Editing a minibinder against a MobA-like protein

The target was a MobA-like NTP transferase domain-containing protein from Desulfurobacteriaceae.

Target sequence: MRVIFEPFKEFSPIFGIYTGMRASRFDRILFVPGDLPLLKGEFISEFSREIPPAVLVEGERLHSLLFLISKFSLPIVEEFLKSGGHKLRELHQRLSSRLVPFEKFRYLDYRAVSLLNVNRKEDYIEAVCR

Starting binder: MKVLEKYLRLPSGRKVRVFLFEDEKGNKYLLNLFIEEPDGIPIILVPTEPIDVDNFDIVDENQ

Predicted structure:
């Protein structure tokens, strides 16, 4: 694991994606960003049934850390990191992630509460973990 | 610069797997957090910015 990070000397969310994919026991993984504490379980359950790779979009806004991916894509993430890639939008382009509009799930979350960003720290990680 | 596999112990006593980033000065930040969900798909939380783990109960697997 340390060898993969040697091209990068700084923290990046992509390191969390990569290490998560490598360590997961499952072929399919749902990534969620750490700043959406109001994510509804019903929305997550339905979104998790999408065909990976899939990333949520809201209008033109790419929710780049809210996405479903398969471990089959690990070589693409590895090559992106090795090439110096650091932008999540570019990673999704390399993955050819399917853009899934939030409108598909609005019947579960009409006011889009799941997508509200909250800049709260440790307390909301505990809330997500229950 | 290191990546460490650890566990976060919740107040309930439940442990969740995490990976930490350790910088050259030994400061540790959360890279991700593994959440299990119904339906067999793991959910992995990734912080959008560095989160210091000093106030977290970080343990090894056997603790």
């Amino acid at each position: 694991m340390r060898v993969i990070f040697e091209p990068f000397k700084e923290f990046s969310p992509i390191f969390g994606i990569y290490t998560g994919m490598r360590a997961s026991r499952f072929d399919r993984i749902l990534f969620v960003p750490g700043d959406l504490p109001l994510l509804k379980g019903e929305f997550i359950s339905e979104f998790s049934r999408e065909i990976p790779p899939a990333v949520l979009v809201e209008g033109e806004r790419l929710h780049s850390l809210l996405f479903l991916i398969s471990k089959f894509s690990l070589p693409i993430v590895e090559e992106f990191l090795k090439s110096g890639g650091h932008k999540l939008r570019e990673l999704h382009q390399r993955l050819s992630s399917r853009l899934v509009p939030f409108e598909k799930f609005r019947y579960l979350d009409y006011r889009a509460v799941s997508l509200l960003n909250v800049n709260r720290k440790e307390d909301y990680i505990e809330a997500v973990c229950r | 610069m290191k990546v460490l596999e650890k566990y976060l112990r919740l107040p309930s006593g439940r442990k969740v797997r995490v990976f930490l980033f350790e910088d050259e000065k030994g400061n540790k930040y959360l890279l991700n957090l593994f959440i299990e969900e119904p339906d067999g798909i793991p959910i992995i939380l990734v912080p959008t910015e560095p989160i210091d783990v000093d106030n977290f109960d970080i343990v090894d697997e056997n603790q």

All structures and binding effects described here were computed, and none were measured.

The first candidate combined E36->V and T48->V. Binder E36 had formed a salt bridge with target R25, and T48 had rested on target L65. The predicted bond with the target was weaker than in the incumbent, the best design so far, which therefore stayed. V48 kept L65 and added target D35, but V36 made no lasting contact. The lost charge pair was the likelier cost.

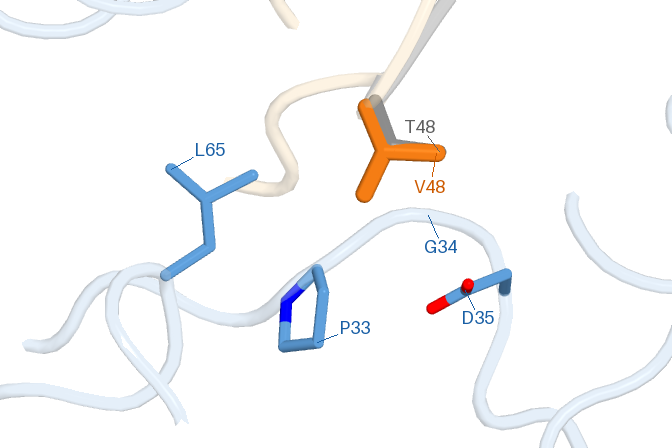
T48->V near target D35 and L65, with the old side chain gray, the new one orange and target residues blue. Throughout, dashed lines are the polar contacts of just the one model drawn; only those that persist from model to model count as bonds in the text.

Next came L45->V and F56->L, where the leucine had packed against target V32 and G34, and the phenylalanine against target E122. The edits left the binder neither more nor less potent in the prediction, and were dropped. V45 traded G34 for target V128, and L56 moved to target I125, so the smaller side chains apparently found comparable packing.

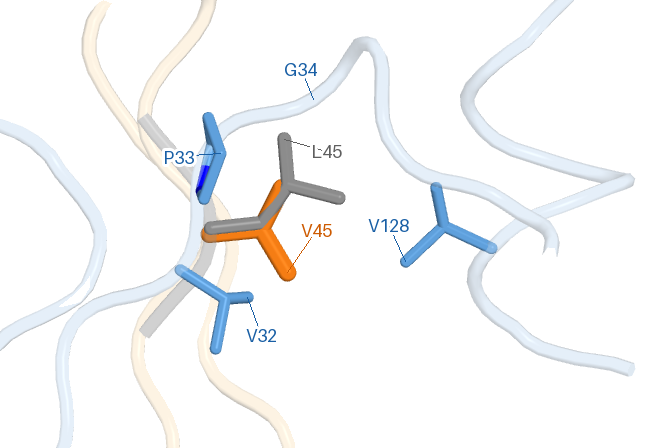
L45->V beside target V32, G34 and V128.

R14->P replaced a binder arginine that only grazed target C129. In silico, affinity was on par with the incumbent, which remained. The proline had no stable contact, but there had probably been little to lose.

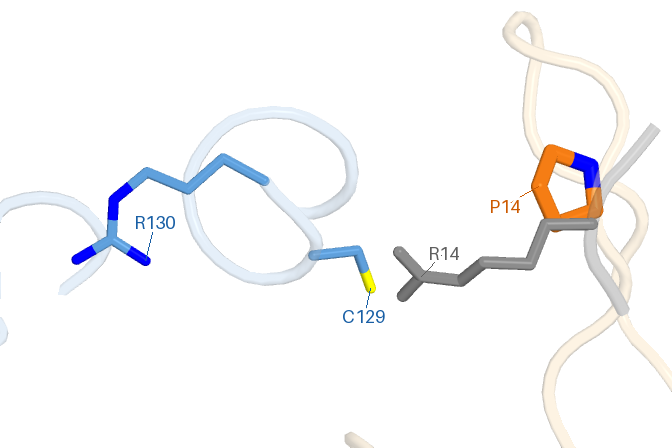
R14->P near target C129 and R130.

L30->A and F56->M changed binder residues lying against target I125 and E122, respectively. The modelled bond was weaker, and neither edit was kept. M56 reached I125, while A30 lost touch with the target and binder L33 came off target C129. Since leucine had made the same move at 56 with no net harm, the short alanine was the stronger suspect.

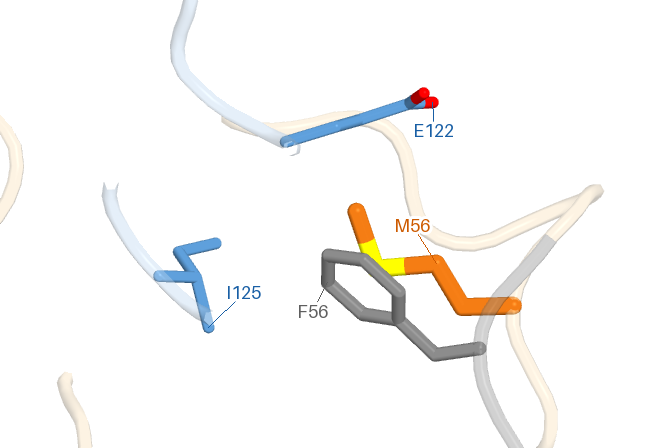
F56->M beside target E122 and I125.

Another candidate paired V3->A with L31->M. The valine had touched target F5, and the leucine target F11 and F15. Predicted potency was about unchanged, so the incumbent held. A3 made a backbone hydrogen bond with target V3, and M31 lay along target F15, G16 and T19. These gains may have balanced the lost contacts.

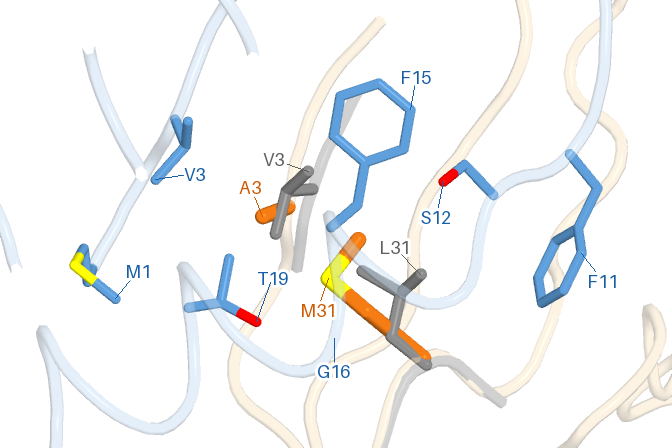
L31->M and V3->A with target V3, F11, F15, G16 and T19.

P38->E altered a binder strand position with no consistent target contact. Computed affinity improved, and this candidate became the incumbent. E38 only brushed target F26, which hardly explained the gain. Removing a proline, whose ring restricts the backbone, may have suited the strand.

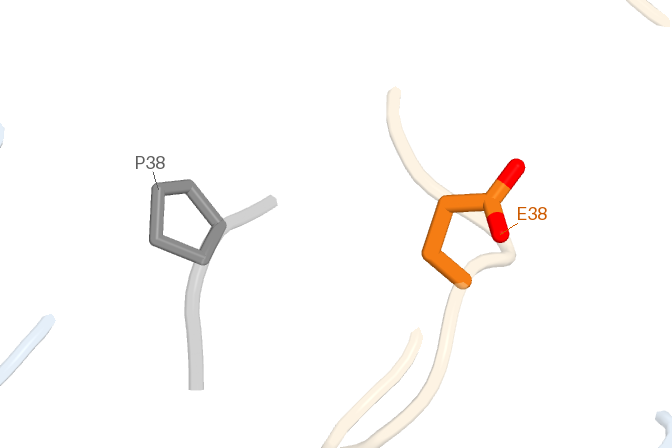
P38->E, with the old binder laid onto the new pose and no target residue near enough to draw.

N32->I and P42->N followed. Binder N32 had hydrogen-bonded to target T19 and the backbone of G16, while P42 had packed on target F26 and paired with the backbone of target L30. The predicted bond was stronger, and both edits were carried forward. The binder shifted, leaving I32 only lightly touching target C129. N42 hydrogen-bonded to the backbone of target R25, F26 and R28, packed against S24, F26 and I29, and extended the backbone pairing to R28. Asparagine has the backbone NH that proline lacks, plus a side-chain amide that can donate hydrogen bonds. That plausibly drove the gain, though the edits were not tested separately.

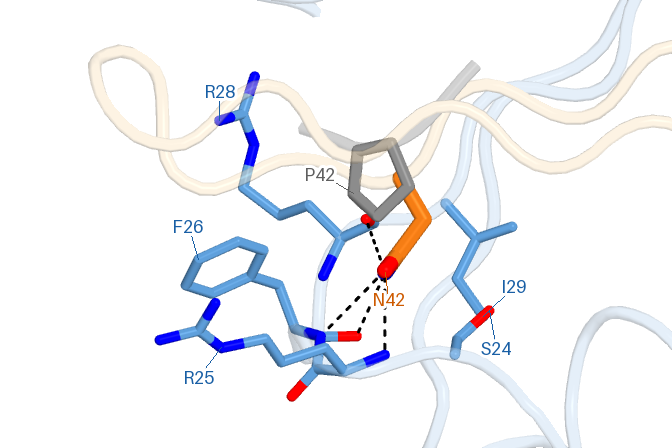
P42->N among target S24, R25, F26, R28 and I29.

V18->S and F21->R changed a binder valine with no steady contact and a phenylalanine nestled among target F5, F11, F15 and T19. Together they made the binder no more or less potent in the model, and were set aside. S18 stayed clear of the target, and R21 just reached target S12. The pose moved and binder V3 and L31 picked up target F15, perhaps compensating for the missing ring.

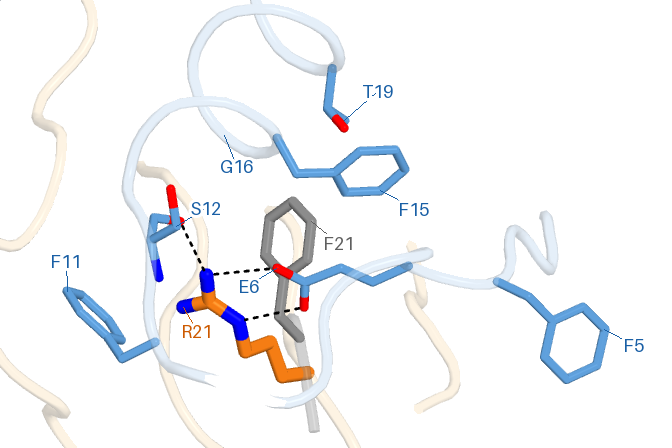
F21->R near target F5, F11, S12, F15 and T19.

E37->K came with P50->Y. By now binder E37 held the salt bridge to target R25, while P50 had no regular partner. Predicted affinity declined sharply, and the incumbent stood. Neither new residue made a steady contact, and binder D39 and N42 each lost a hydrogen bond to target R28. Putting a positive charge near R25 was the likely problem, although the tyrosine may have contributed.

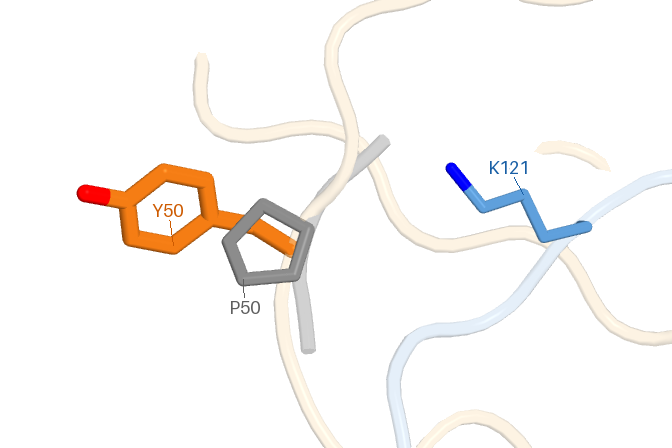
P50->Y near target K121.

I43->W enlarged a binder strand residue that packed on target L30. The computed bond was weaker, so isoleucine stayed. The tryptophan kept L30 and added target I44, so the contacts did not explain the decline. Its bulk may have fitted the paired strands less well than a compact, branched side chain.

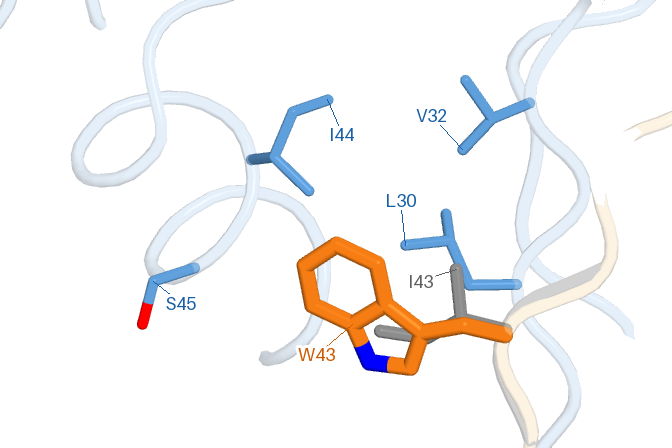
I43->W beside target L30, V32 and I44.

E37->S and N55->D replaced the binder's partner for target R25 and an asparagine at the fringe of target E122. The pair rendered the binder less potent in the prediction and was discarded. S37 merely skimmed target F26, D55 remained marginal, and the same hydrogen bonds to target R28 disappeared as with lysine at 37. This again pointed to the salt bridge, though D55 also put a negative charge near E122.

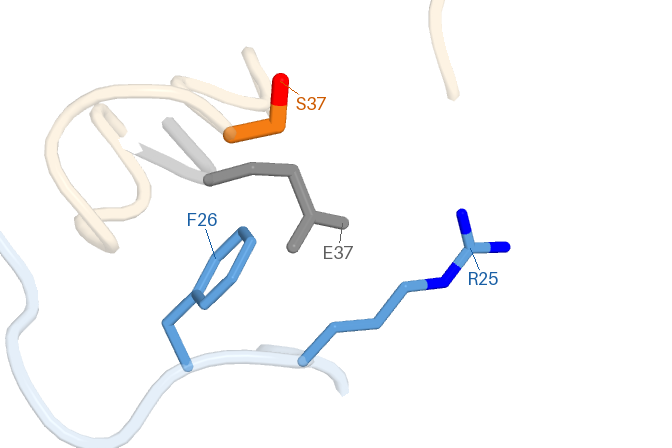
E37->S near target R25 and F26.

F21->R returned, this time with D52->P. Binder F21 still sat among target F5, F11, F15 and T19, and D52, in a loop, had no lasting contact. In silico, affinity improved, and both edits entered the incumbent. R21 made slight contact with target F11 and P52 with target E122, while binder V3 and L31 again gained target F15. Proline may have stiffened the loop or removed an unfavorable charge near E122. The earlier tie with R21 hinted that P52 mattered, but V18->S could have masked a benefit there.

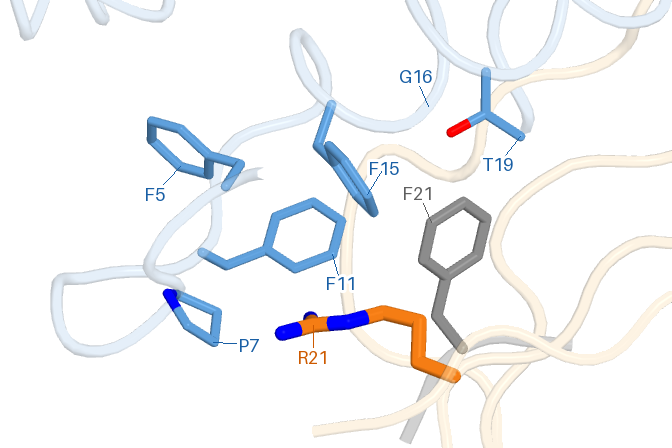
F21->R near target F5, F11, F15 and T19.

N42->E changed the binder asparagine that hydrogen-bonded to the backbone of target R25, F26 and R28. The predicted bond with the target was weaker, and N42 was retained. Glutamate kept the strand pairing and gained a salt bridge to R25 and a hydrogen bond to target S24. However, it lost the side-chain bonds to F26 and R28 and the packing on target I29. A carboxylate cannot donate hydrogen bonds to backbone carbonyls, and the new charge pair apparently did not make up for that.

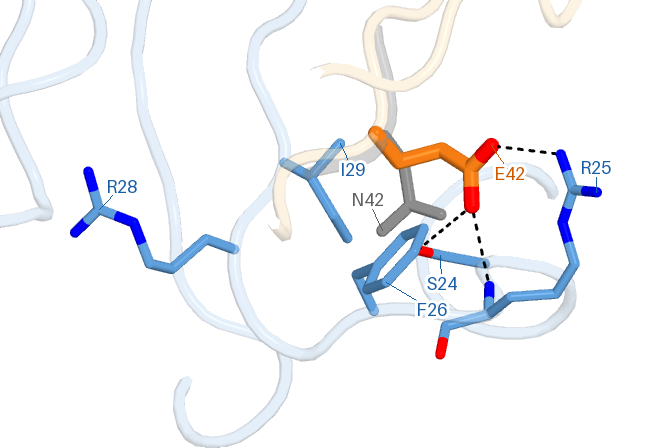
N42->E among target S24, R25, F26, R28 and I29.

I41->Q swapped a binder isoleucine that leaned on target R28. Modelled potency was much the same, and the edit was not adopted. Glutamine packed on R28 too, suggesting that this contact did not require a hydrophobic residue.

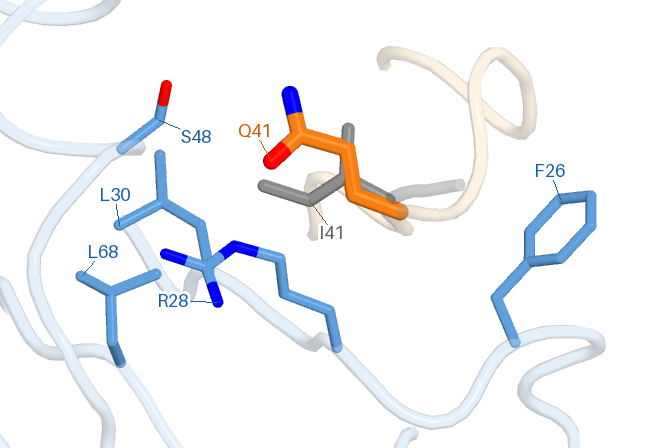
I41->Q near target F26, R28 and L30.

L30->W and E38->V changed binder residues in light contact with target I125 and F26, respectively. Computed affinity fell far below that of the incumbent, which was kept. The binder shifted, W30 packed on target K121, V38 made no stable contact, and binder R14 and L33 both lost target C129. The large ring may have displaced the binder from this helix, but losing the helpful E38 could also have mattered.

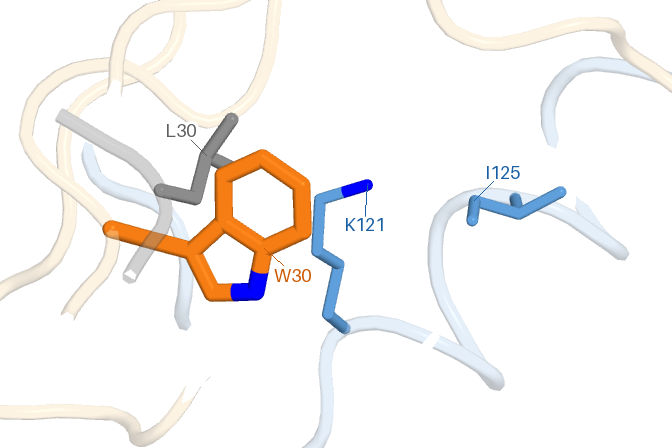
L30->W beside target K121 and I125.

G40->E was combined with L45->M. The binder glycine had sat at the edge of target F26 and R28, and the leucine against target G34 and Y124. The predicted bond was about as strong as before, so nothing was carried forward. E40 stayed peripheral, and M45 added target V32 and I125. As with valine earlier, position 45 seemed to accept another hydrophobic shape without a clear benefit.

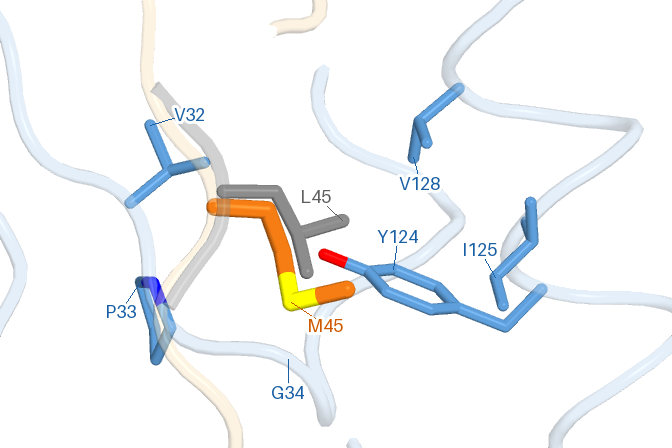
L45->M among target V32, G34, Y124 and I125.

V3->L and D39->L replaced a binder valine touching target V3 and F15 and an aspartate barely reaching target F26. The edits left predicted potency level and were dropped. L3 packed on F15 and target T19, while L39 remained at the margin of F26. Neither seemed to add much net packing.

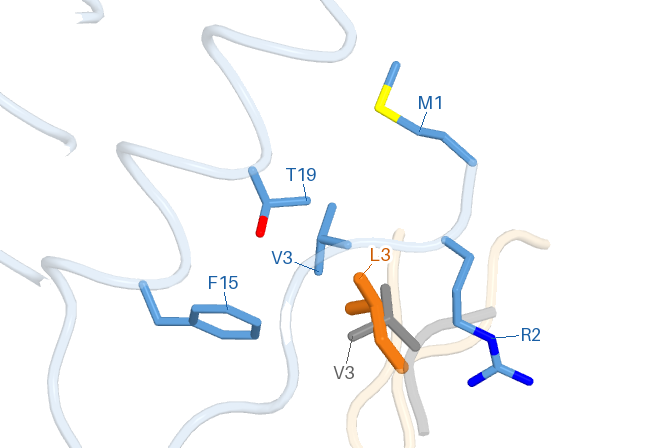
V3->L near target V3, F15 and T19.

E49->L changed a binder loop residue that glanced off target F11 and N119. In silico, affinity matched the incumbent's, and the glutamate stayed. Leucine only brushed target K121, probably too little contact for its hydrophobicity to help.

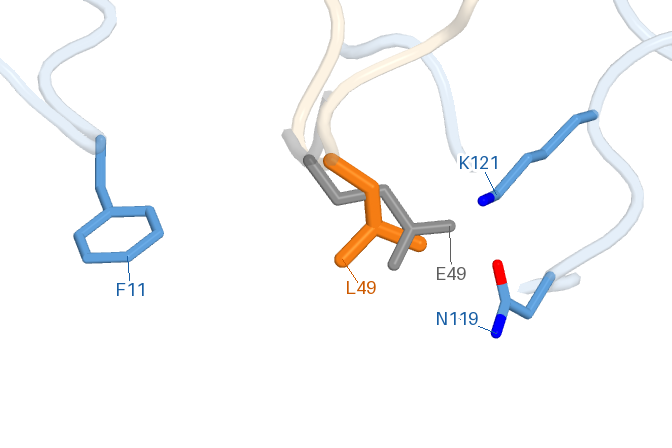
E49->L near target F11, N119 and K121.

The best design carried F21->R, N32->I, P38->E, P42->N and D52->P. Its predicted binding was far better than that of the starting binder, with a confidently modelled interface.

Final binder: MKVLEKYLRLPSGRKVRVFLREDEKGNKYLLILFIEEEDGINIILVPTEPIPVDNFDIVDENQ

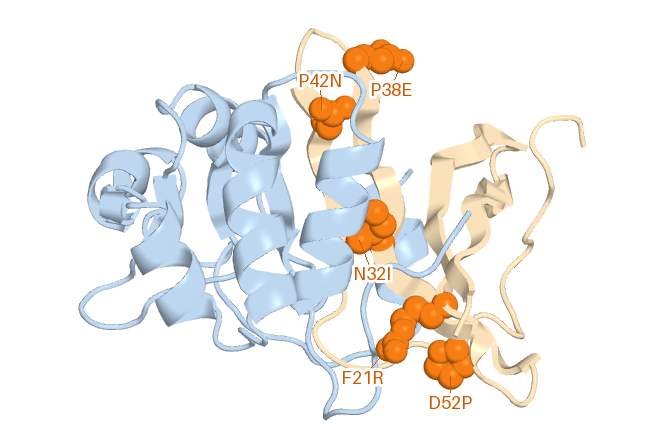
The final complex, with the target pale blue, the binder pale orange and side chains that differ from the start as orange spheres.

The predictions favored a binder that pairs its strand at positions 42 to 46 with the target's backbone from R28 to G34. Along that strand, they preferred asparagine at 42, bonding to the backbone of target R25, F26 and R28, and isoleucine at 43 against target L30. Binder I44 and V46, never varied, packed on target F31, while position 45 tolerated several aliphatic side chains. Nearby, the models favored glutamate at 37 facing target R25, and glutamate over proline at 38.

Hydrophobic contacts completed the modelled interface, with binder F19, L31, I32 and F34 along the target's F15 to S24 stretch, and L10, V16, L33 and I35 against target V128 and C129. Leucine at 30 fared better than much smaller or larger residues, though only in paired edits. The predictions argued against removing or reversing the charge at 37, putting glutamate at 42, or placing tryptophan at 43 and probably at 30. Extra contacts alone did not reliably improve predicted binding.